Reshaping a minibinder against an archaeal HPt domain

Our target is an HPt domain-containing protein from Archaea, and the sequence we use may be just one domain of it. The site is mostly helical, formed by the start of the chain and a second stretch further along.

Here is the target: MSDEFIKVSTQEINEEIALIKKILESCNTDSDISKNSQDIEGHIHKIKGLAPMMGKPGIGEIAALNDTLLNHIMEGQNMEGILTILTESTVFMTNSMNGHEQNTNELKQKMETNYSKYLD

And here is our starting binder, 79 residues long: VRETTEEEREEAREVVEQLMEILEEAEESGGIYDEERARELMDELKELIGMPDLPIPEDQLLLIRLFIRYFRFFGVLPQ

Here is the predicted structure of the unmutated complex.
Amino acid sequence: MSDEFIKVSTQEINEEIALIKKILESCNTDSDISKNSQDIEGHIHKIKGLAPMMGKPGIGEIAALNDTLLNHIMEGQNMEGILTILTESTVFMTNSMNGHEQNTNELKQKMETNYSKYLD
Amino acid sequence: VRETTEEEREEAREVVEQLMEILEEAEESGGIYDEERARELMDELKELIGMPDLPIPEDQLLLIRLFIRYFRFFGVLPQ
């Protein structure tokens, strides 16, 4: 029972990551992120809640930062470089889900440095 | 390898059906639902699947949706 639940949970997270990637492939500018921010935030919110449950706290931390930035974007804030940051975040999550060790602190510090006034 | 018994499936179905009602209520109301009841039902379901220590996300609806998907995959609920 628990092995199958873990498989379903993992599939759910991977599907959300893939949906974000698909949206990002259609984005060419930071303003395209603003246009899609509600859809992207919905997927990020699911990853944020589910990844720690699956023993992926690093994914959870990155998703939480992404979610905070996306909420500010949905409120009308503009964030230079956000397309690049979200792209790097999905690469991080993909690699982590595939069992590759990722440096969570490096990406986390990049977001905190670039967007400190939106991050607490 | 031990599979879920028919009795365990029926108990889980009853709990999952109540969670589906809560999810429907939350979707119709824009996020308002009986959070305490949802937690109690999820605690029952965690016990039934053998994962009593499974953490519940702050957004409980995420786990509710996951349980519904899980039980549909194993044929506990109508597809």

Every structure here is modelled, and every verdict on binding comes from a prediction about the interface, not from a measurement.

At the outset, binder residues Ile49, Met51, Leu54, Leu66, Phe67 and Tyr70 gather around the target's Phe5. A binder loop runs past target Gly49 and Met53, and its Asp59 hydrogen-bonds to target His45. From the binder's third helix, Arg69 forms salt bridges with target Glu12 and Glu15. Each candidate makes replacements in the best binder so far, which we call the working design, and is judged against it.

1. We begin with L54Y/Y70V, and predicted affinity is lower. The binder's Leu54 sits in the loop against target Phe5 and Met53. Its Tyr70 lies against target Glu4, Phe5 and Val8 and hydrogen-bonds to the backbone of Met1, which a valine side chain cannot do. This candidate has no reliable modelled placement, and we cannot divide the blame. We keep the starting design.

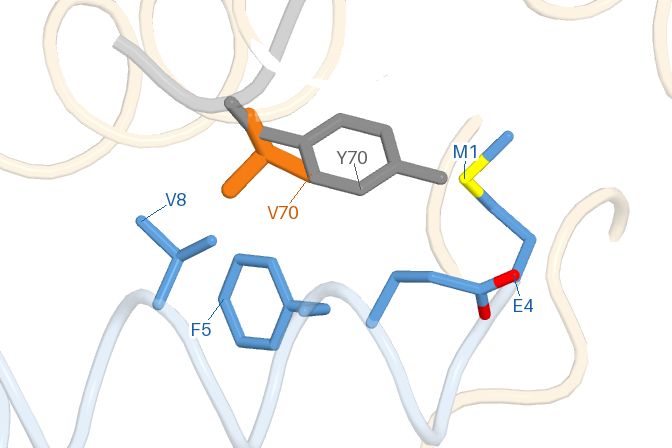
Y70V beside target Met1, Glu4, Phe5 and Val8, with the old side chain gray, the new one orange and target residues blue. Here and below, any dashes link polar atoms that lie close in one sampled model; the description keeps to bonds found in a majority of the models.

2. L62A/Y70V is predicted to be very harmful. Leu62, on the binder's third helix, rests against target His45, Lys46 and Gly49. Both replacements shrink side chains, so packing may be lost in two places at once, though the complex is too uncertain to show it.

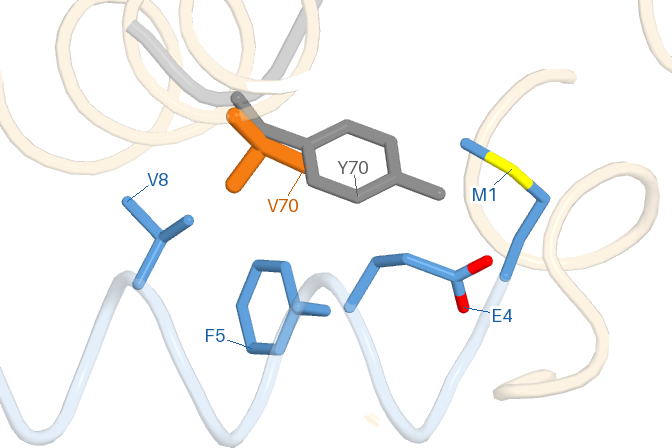
Y70V with target Met1, Glu4, Phe5 and Val8.

3. With L54H/L62V, predicted affinity is much lower. Histidine brings a polar ring to a position that faced the target's oily Phe5 and Met53, while valine has less reach than leucine and favors a helix less. Either could matter, but there is no dependable arrangement to inspect.

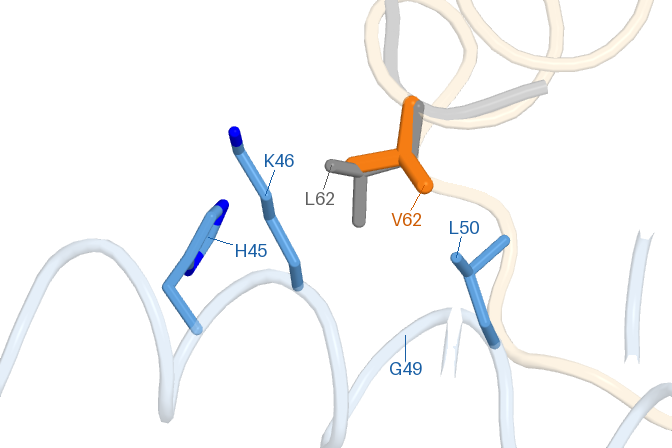
L62V laid onto the earlier design's pose, near target His45, Lys46, Gly49 and Leu50.

4. Next is F73K, and predicted affinity is higher. Phe73, on the binder's third helix, leaned on target Val8, whereas lysine only grazes Val8 and Gln11. Those contacts do not explain the gain, although a flexible, charged side chain may suit the rim of an interface better than a hydrophobic ring. Lys73 joins the working design.

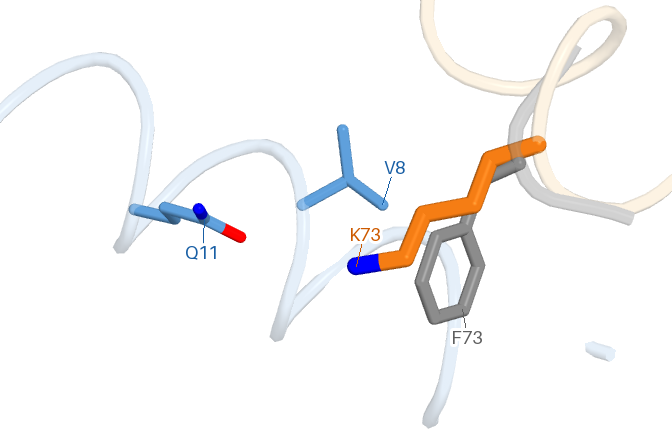
F73K next to target Val8 and Gln11.

5. D59Y is predicted to be strongly harmful. The binder's loop loses the aspartate that hydrogen-bonds to target His45, and the two proteins no longer fit together convincingly. With just one replacement, we can assign the loss to this position. Plausibly, a bulky neutral ring cannot stand in for a small acidic group.

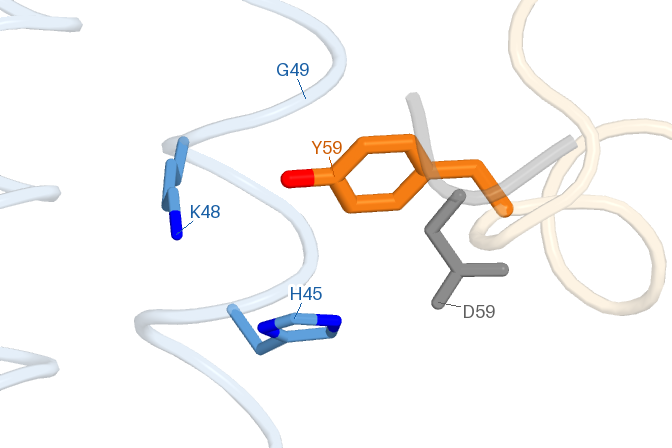
D59Y with target His45, Lys48 and Gly49.

6. For R69F/Y70H, predicted affinity is far lower. Phenylalanine cannot form the salt bridges that binder Arg69 makes with target Glu12 and Glu15. Next door, histidine offers target Phe5 and Val8 a smaller, more polar ring than tyrosine does. The new contacts are uncertain, so both explanations remain inferences.

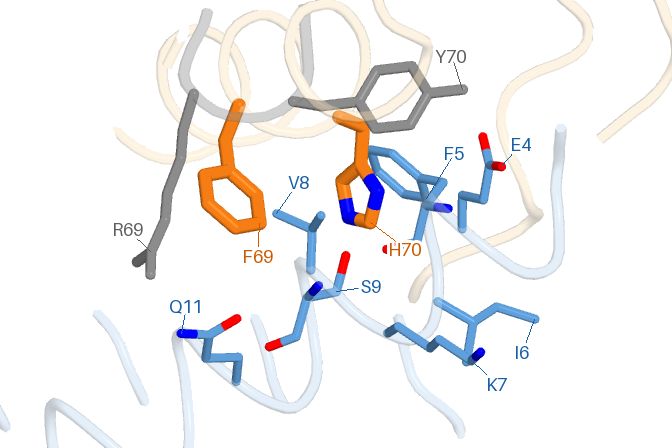
R69F/Y70H overlaid on the earlier pose, along target residues including Glu4, Phe5, Val8 and Gln11.

7. Now take L54F/F67R, which is predicted to be very harmful. Both original binder residues touch target Phe5, and Leu54 also meets target Met53. A larger ring may crowd the loop, and arginine would bring a charge into a hydrophobic cluster. The model gives no trustworthy placement in which to check either idea.

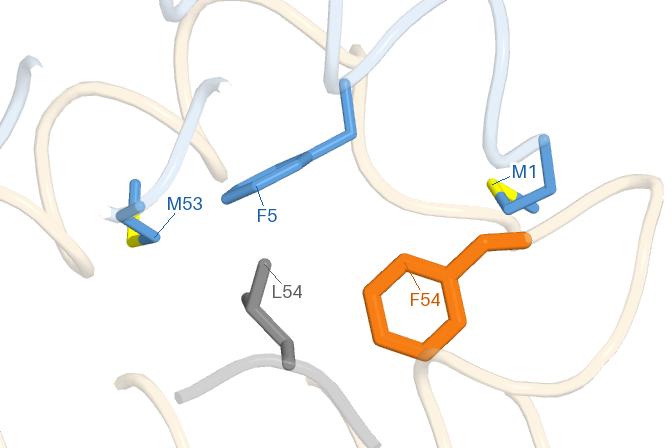
L54F set onto the earlier pose, with target Met1, Phe5 and Met53.

8. P57M/Y70V gives a much lower predicted affinity. Pro57, in the binder's loop, lies against target Gly49 and Met53 in the working design. Proline restrains a backbone, so methionine may loosen the loop just as valine removes the tyrosine's hydrogen bond. How this candidate would sit on the target is unresolved.

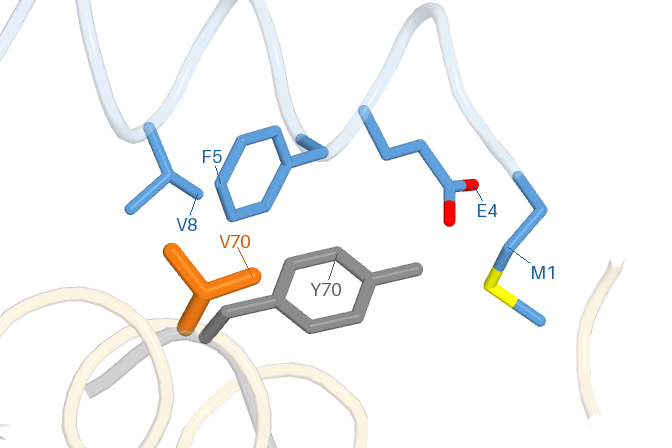
Y70V superimposed on the earlier pose, beside target Met1, Glu4, Phe5 and Val8.

9. T4L/Y70V gives a much higher predicted affinity. Near the start of the binder, Thr4 only brushed target Met1, and leucine now nestles against it. Binder Val70 gives up the tyrosine's contacts with target Met1 and Glu4 but keeps Phe5 and Val8. Elsewhere, binder Arg2 gains a backbone-to-backbone hydrogen bond with target Met1, Val1 meets target Asp3, and Leu63 reaches target Phe5, while Leu62 leaves target Gly49. We have seen Y70V in three losing candidates, so its company matters. Perhaps the smaller residue lets the binder's leading segment close around target Met1. Neither replacement earns the credit alone, and both go forward.

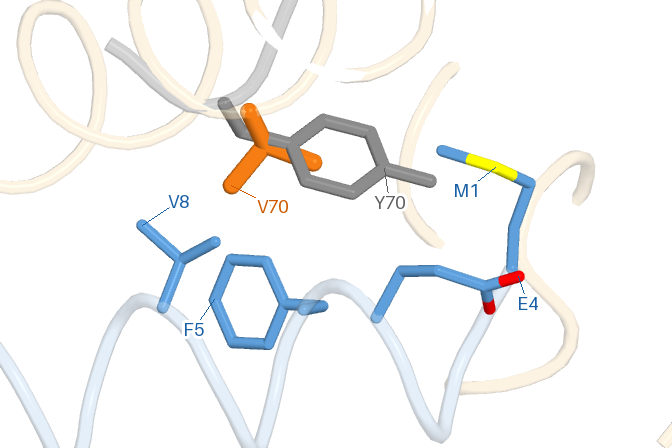
Y70V among target Met1, Glu4, Phe5 and Val8.

10. L4M/F71H is predicted to be highly harmful. In the working design, binder Leu4 and Phe71 both press on target Met1. The new methionine hardly reaches it, and the histidine makes no stable target contact. Binder Arg2 and Ile49 also lose their hold on target Met1, and Val1 leaves target Asp3, suggesting that these contacts depend on one another.

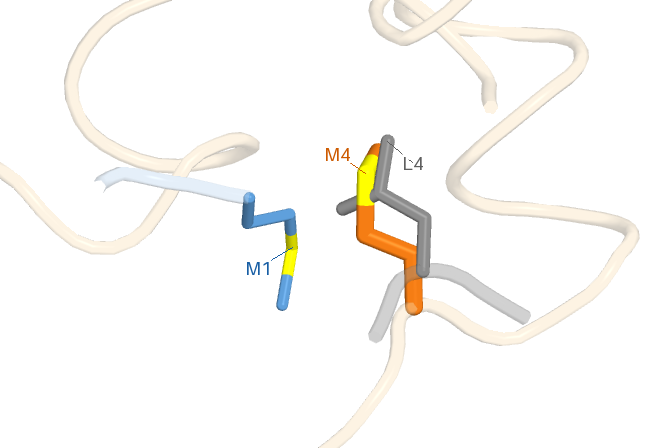
L4M and target Met1, with the old binder laid onto the new pose.

11. With D59S/F74Y, predicted affinity is far lower. Binder Ser59 only skims target His45, without the hydrogen bond that aspartate made. On the third helix, Tyr74 touches target Met1 where Phe74 touched Glu4. The lost hydrogen bond is a reasonable suspect given D59Y, but this pair does not isolate it.

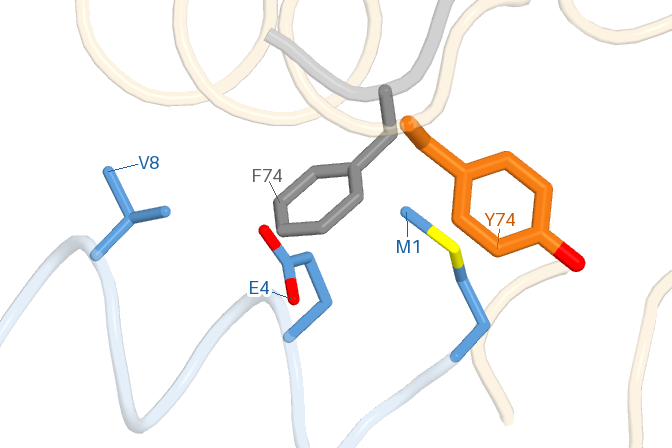
F74Y near target Met1, Glu4 and Val8.

12. Our next candidate, M51L/L62S, is predicted to be very harmful. The binder's Met51 stretches from its loop across target Ser2, Phe5 and Ile6, and Leu62 rests on target Lys46. Branched leucine may fit the first spot poorly, and serine offers little nonpolar surface at the second. No credible complex emerges to tell us more.

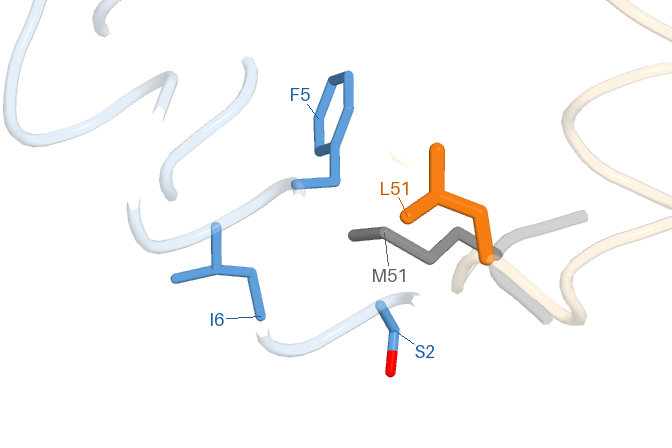
M51L placed on the earlier pose, with target Ser2, Phe5 and Ile6.

13. For R2L/F71M, predicted affinity is lower. Binder Leu2 only grazes target Met1, and the backbone hydrogen bond is gone. Met71 fails to keep the phenylalanine's contact with that same target residue, and binder Arg69 loses its salt bridge to target Glu15. Leucine has the same backbone groups as arginine, so the missing hydrogen bond probably reflects a shift of the chain.

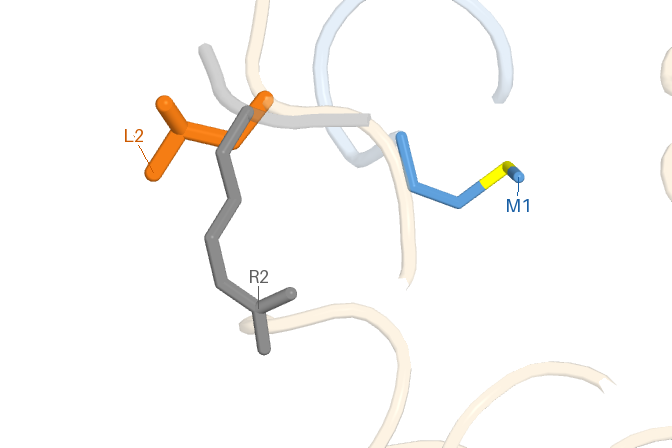
R2L beside target Met1.

14. V1L/R2K is predicted to be harmless, leaving things about level. Binder Leu1 trades valine's contact with target Asp3 for a light touch on Met1, and Lys2 has no lasting contact, so the backbone hydrogen bond disappears again. That bond therefore seems dispensable, at least here. With no gain, the working design stays as it is.

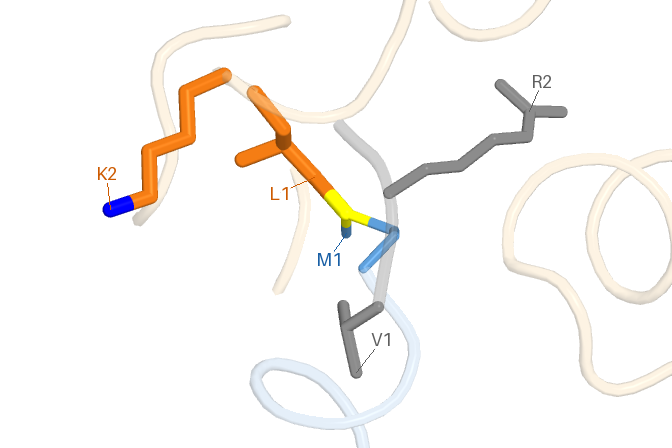
V1L/R2K and target Met1, with the old binder overlaid on the new pose.

15. M51Y/P57Y leaves predicted affinity much lower. Two large rings enter the binder's loop, where methionine fitted against target Ser2, Phe5 and Ile6, and proline against Gly49 and Met53. Crowding or a change in loop shape could be responsible, but the binder's position is too doubtful to say.

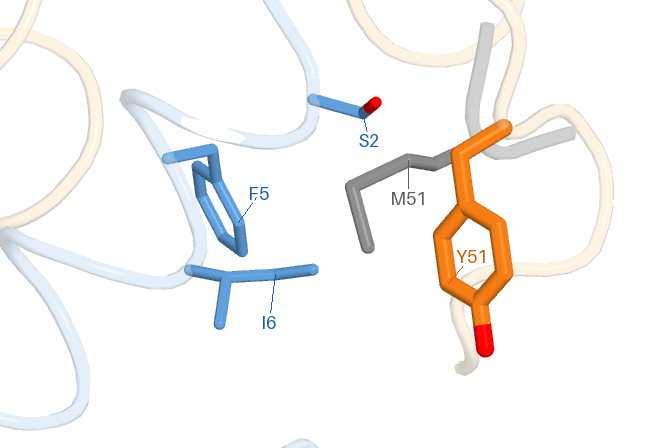
M51Y laid over the earlier pose, near target Ser2, Phe5 and Ile6.

16. With V1D/F74E, predicted affinity is higher. Binder Val1 rested on target Asp3, whereas aspartate lightly brushes Met1, Ser2 and Asp3. Binder Glu74 keeps the phenylalanine's contact with target Glu4 and adds Met1, though it brings two negative charges close together. The contacts offer no clear explanation, but these may be exposed positions that suit polar side chains. We keep both replacements.

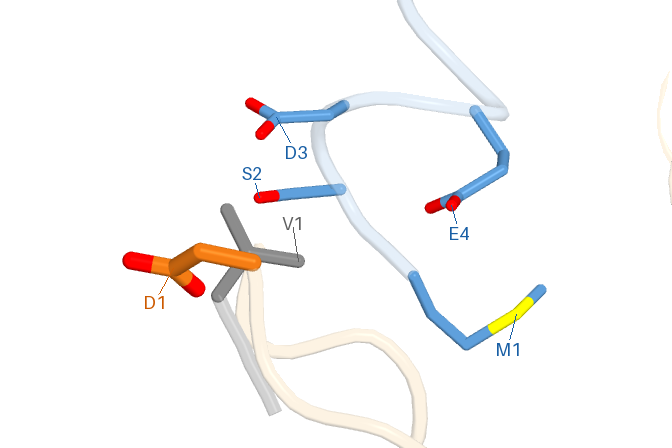
V1D with target Met1, Ser2, Asp3 and Glu4.

That candidate is our best overall. It carries V1D/T4L/Y70V/F73K/F74E, its interface is modelled with confidence, and its predicted affinity is much higher than the starting design's.

Here is its sequence: DRELTEEEREEAREVVEQLMEILEEAEESGGIYDEERARELMDELKELIGMPDLPIPEDQLLLIRLFIRVFRKEGVLPQ

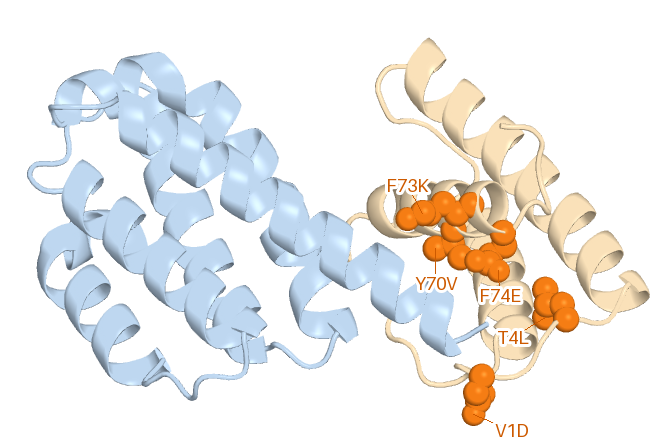
The whole final complex, with the target pale blue, the binder pale orange and side chains that differ from the start as orange spheres.

So what does this target want from a binder? The predictions favor a hydrophobic cradle for target Phe5, built from binder Ile49, Met51, Leu54, Leu63, Leu66, Phe67 and Val70. They also favor nonpolar cover for target Met1 from binder Leu4, Ile49 and Phe71, with the small Val70 coming out ahead only when paired with Leu4. In the loop, the favored binder keeps Pro55 and Pro57 against target Met53, and an aspartate at 59 to hydrogen-bond with target His45. On the third helix, it keeps Leu62 on target Lys46 and the positive Arg69 opposite target Glu12. At binder positions 1, 73 and 74, the predictions lean toward charged side chains, although only Lys73 is tested alone.

They argue against large rings at binder positions 51, 54, 57 and 59, against shrinking Leu62, and against giving up Arg69, Phe67 or Phe71. Apart from D59Y, those warnings come from paired replacements, so they are firmer for the combinations than for any single residue.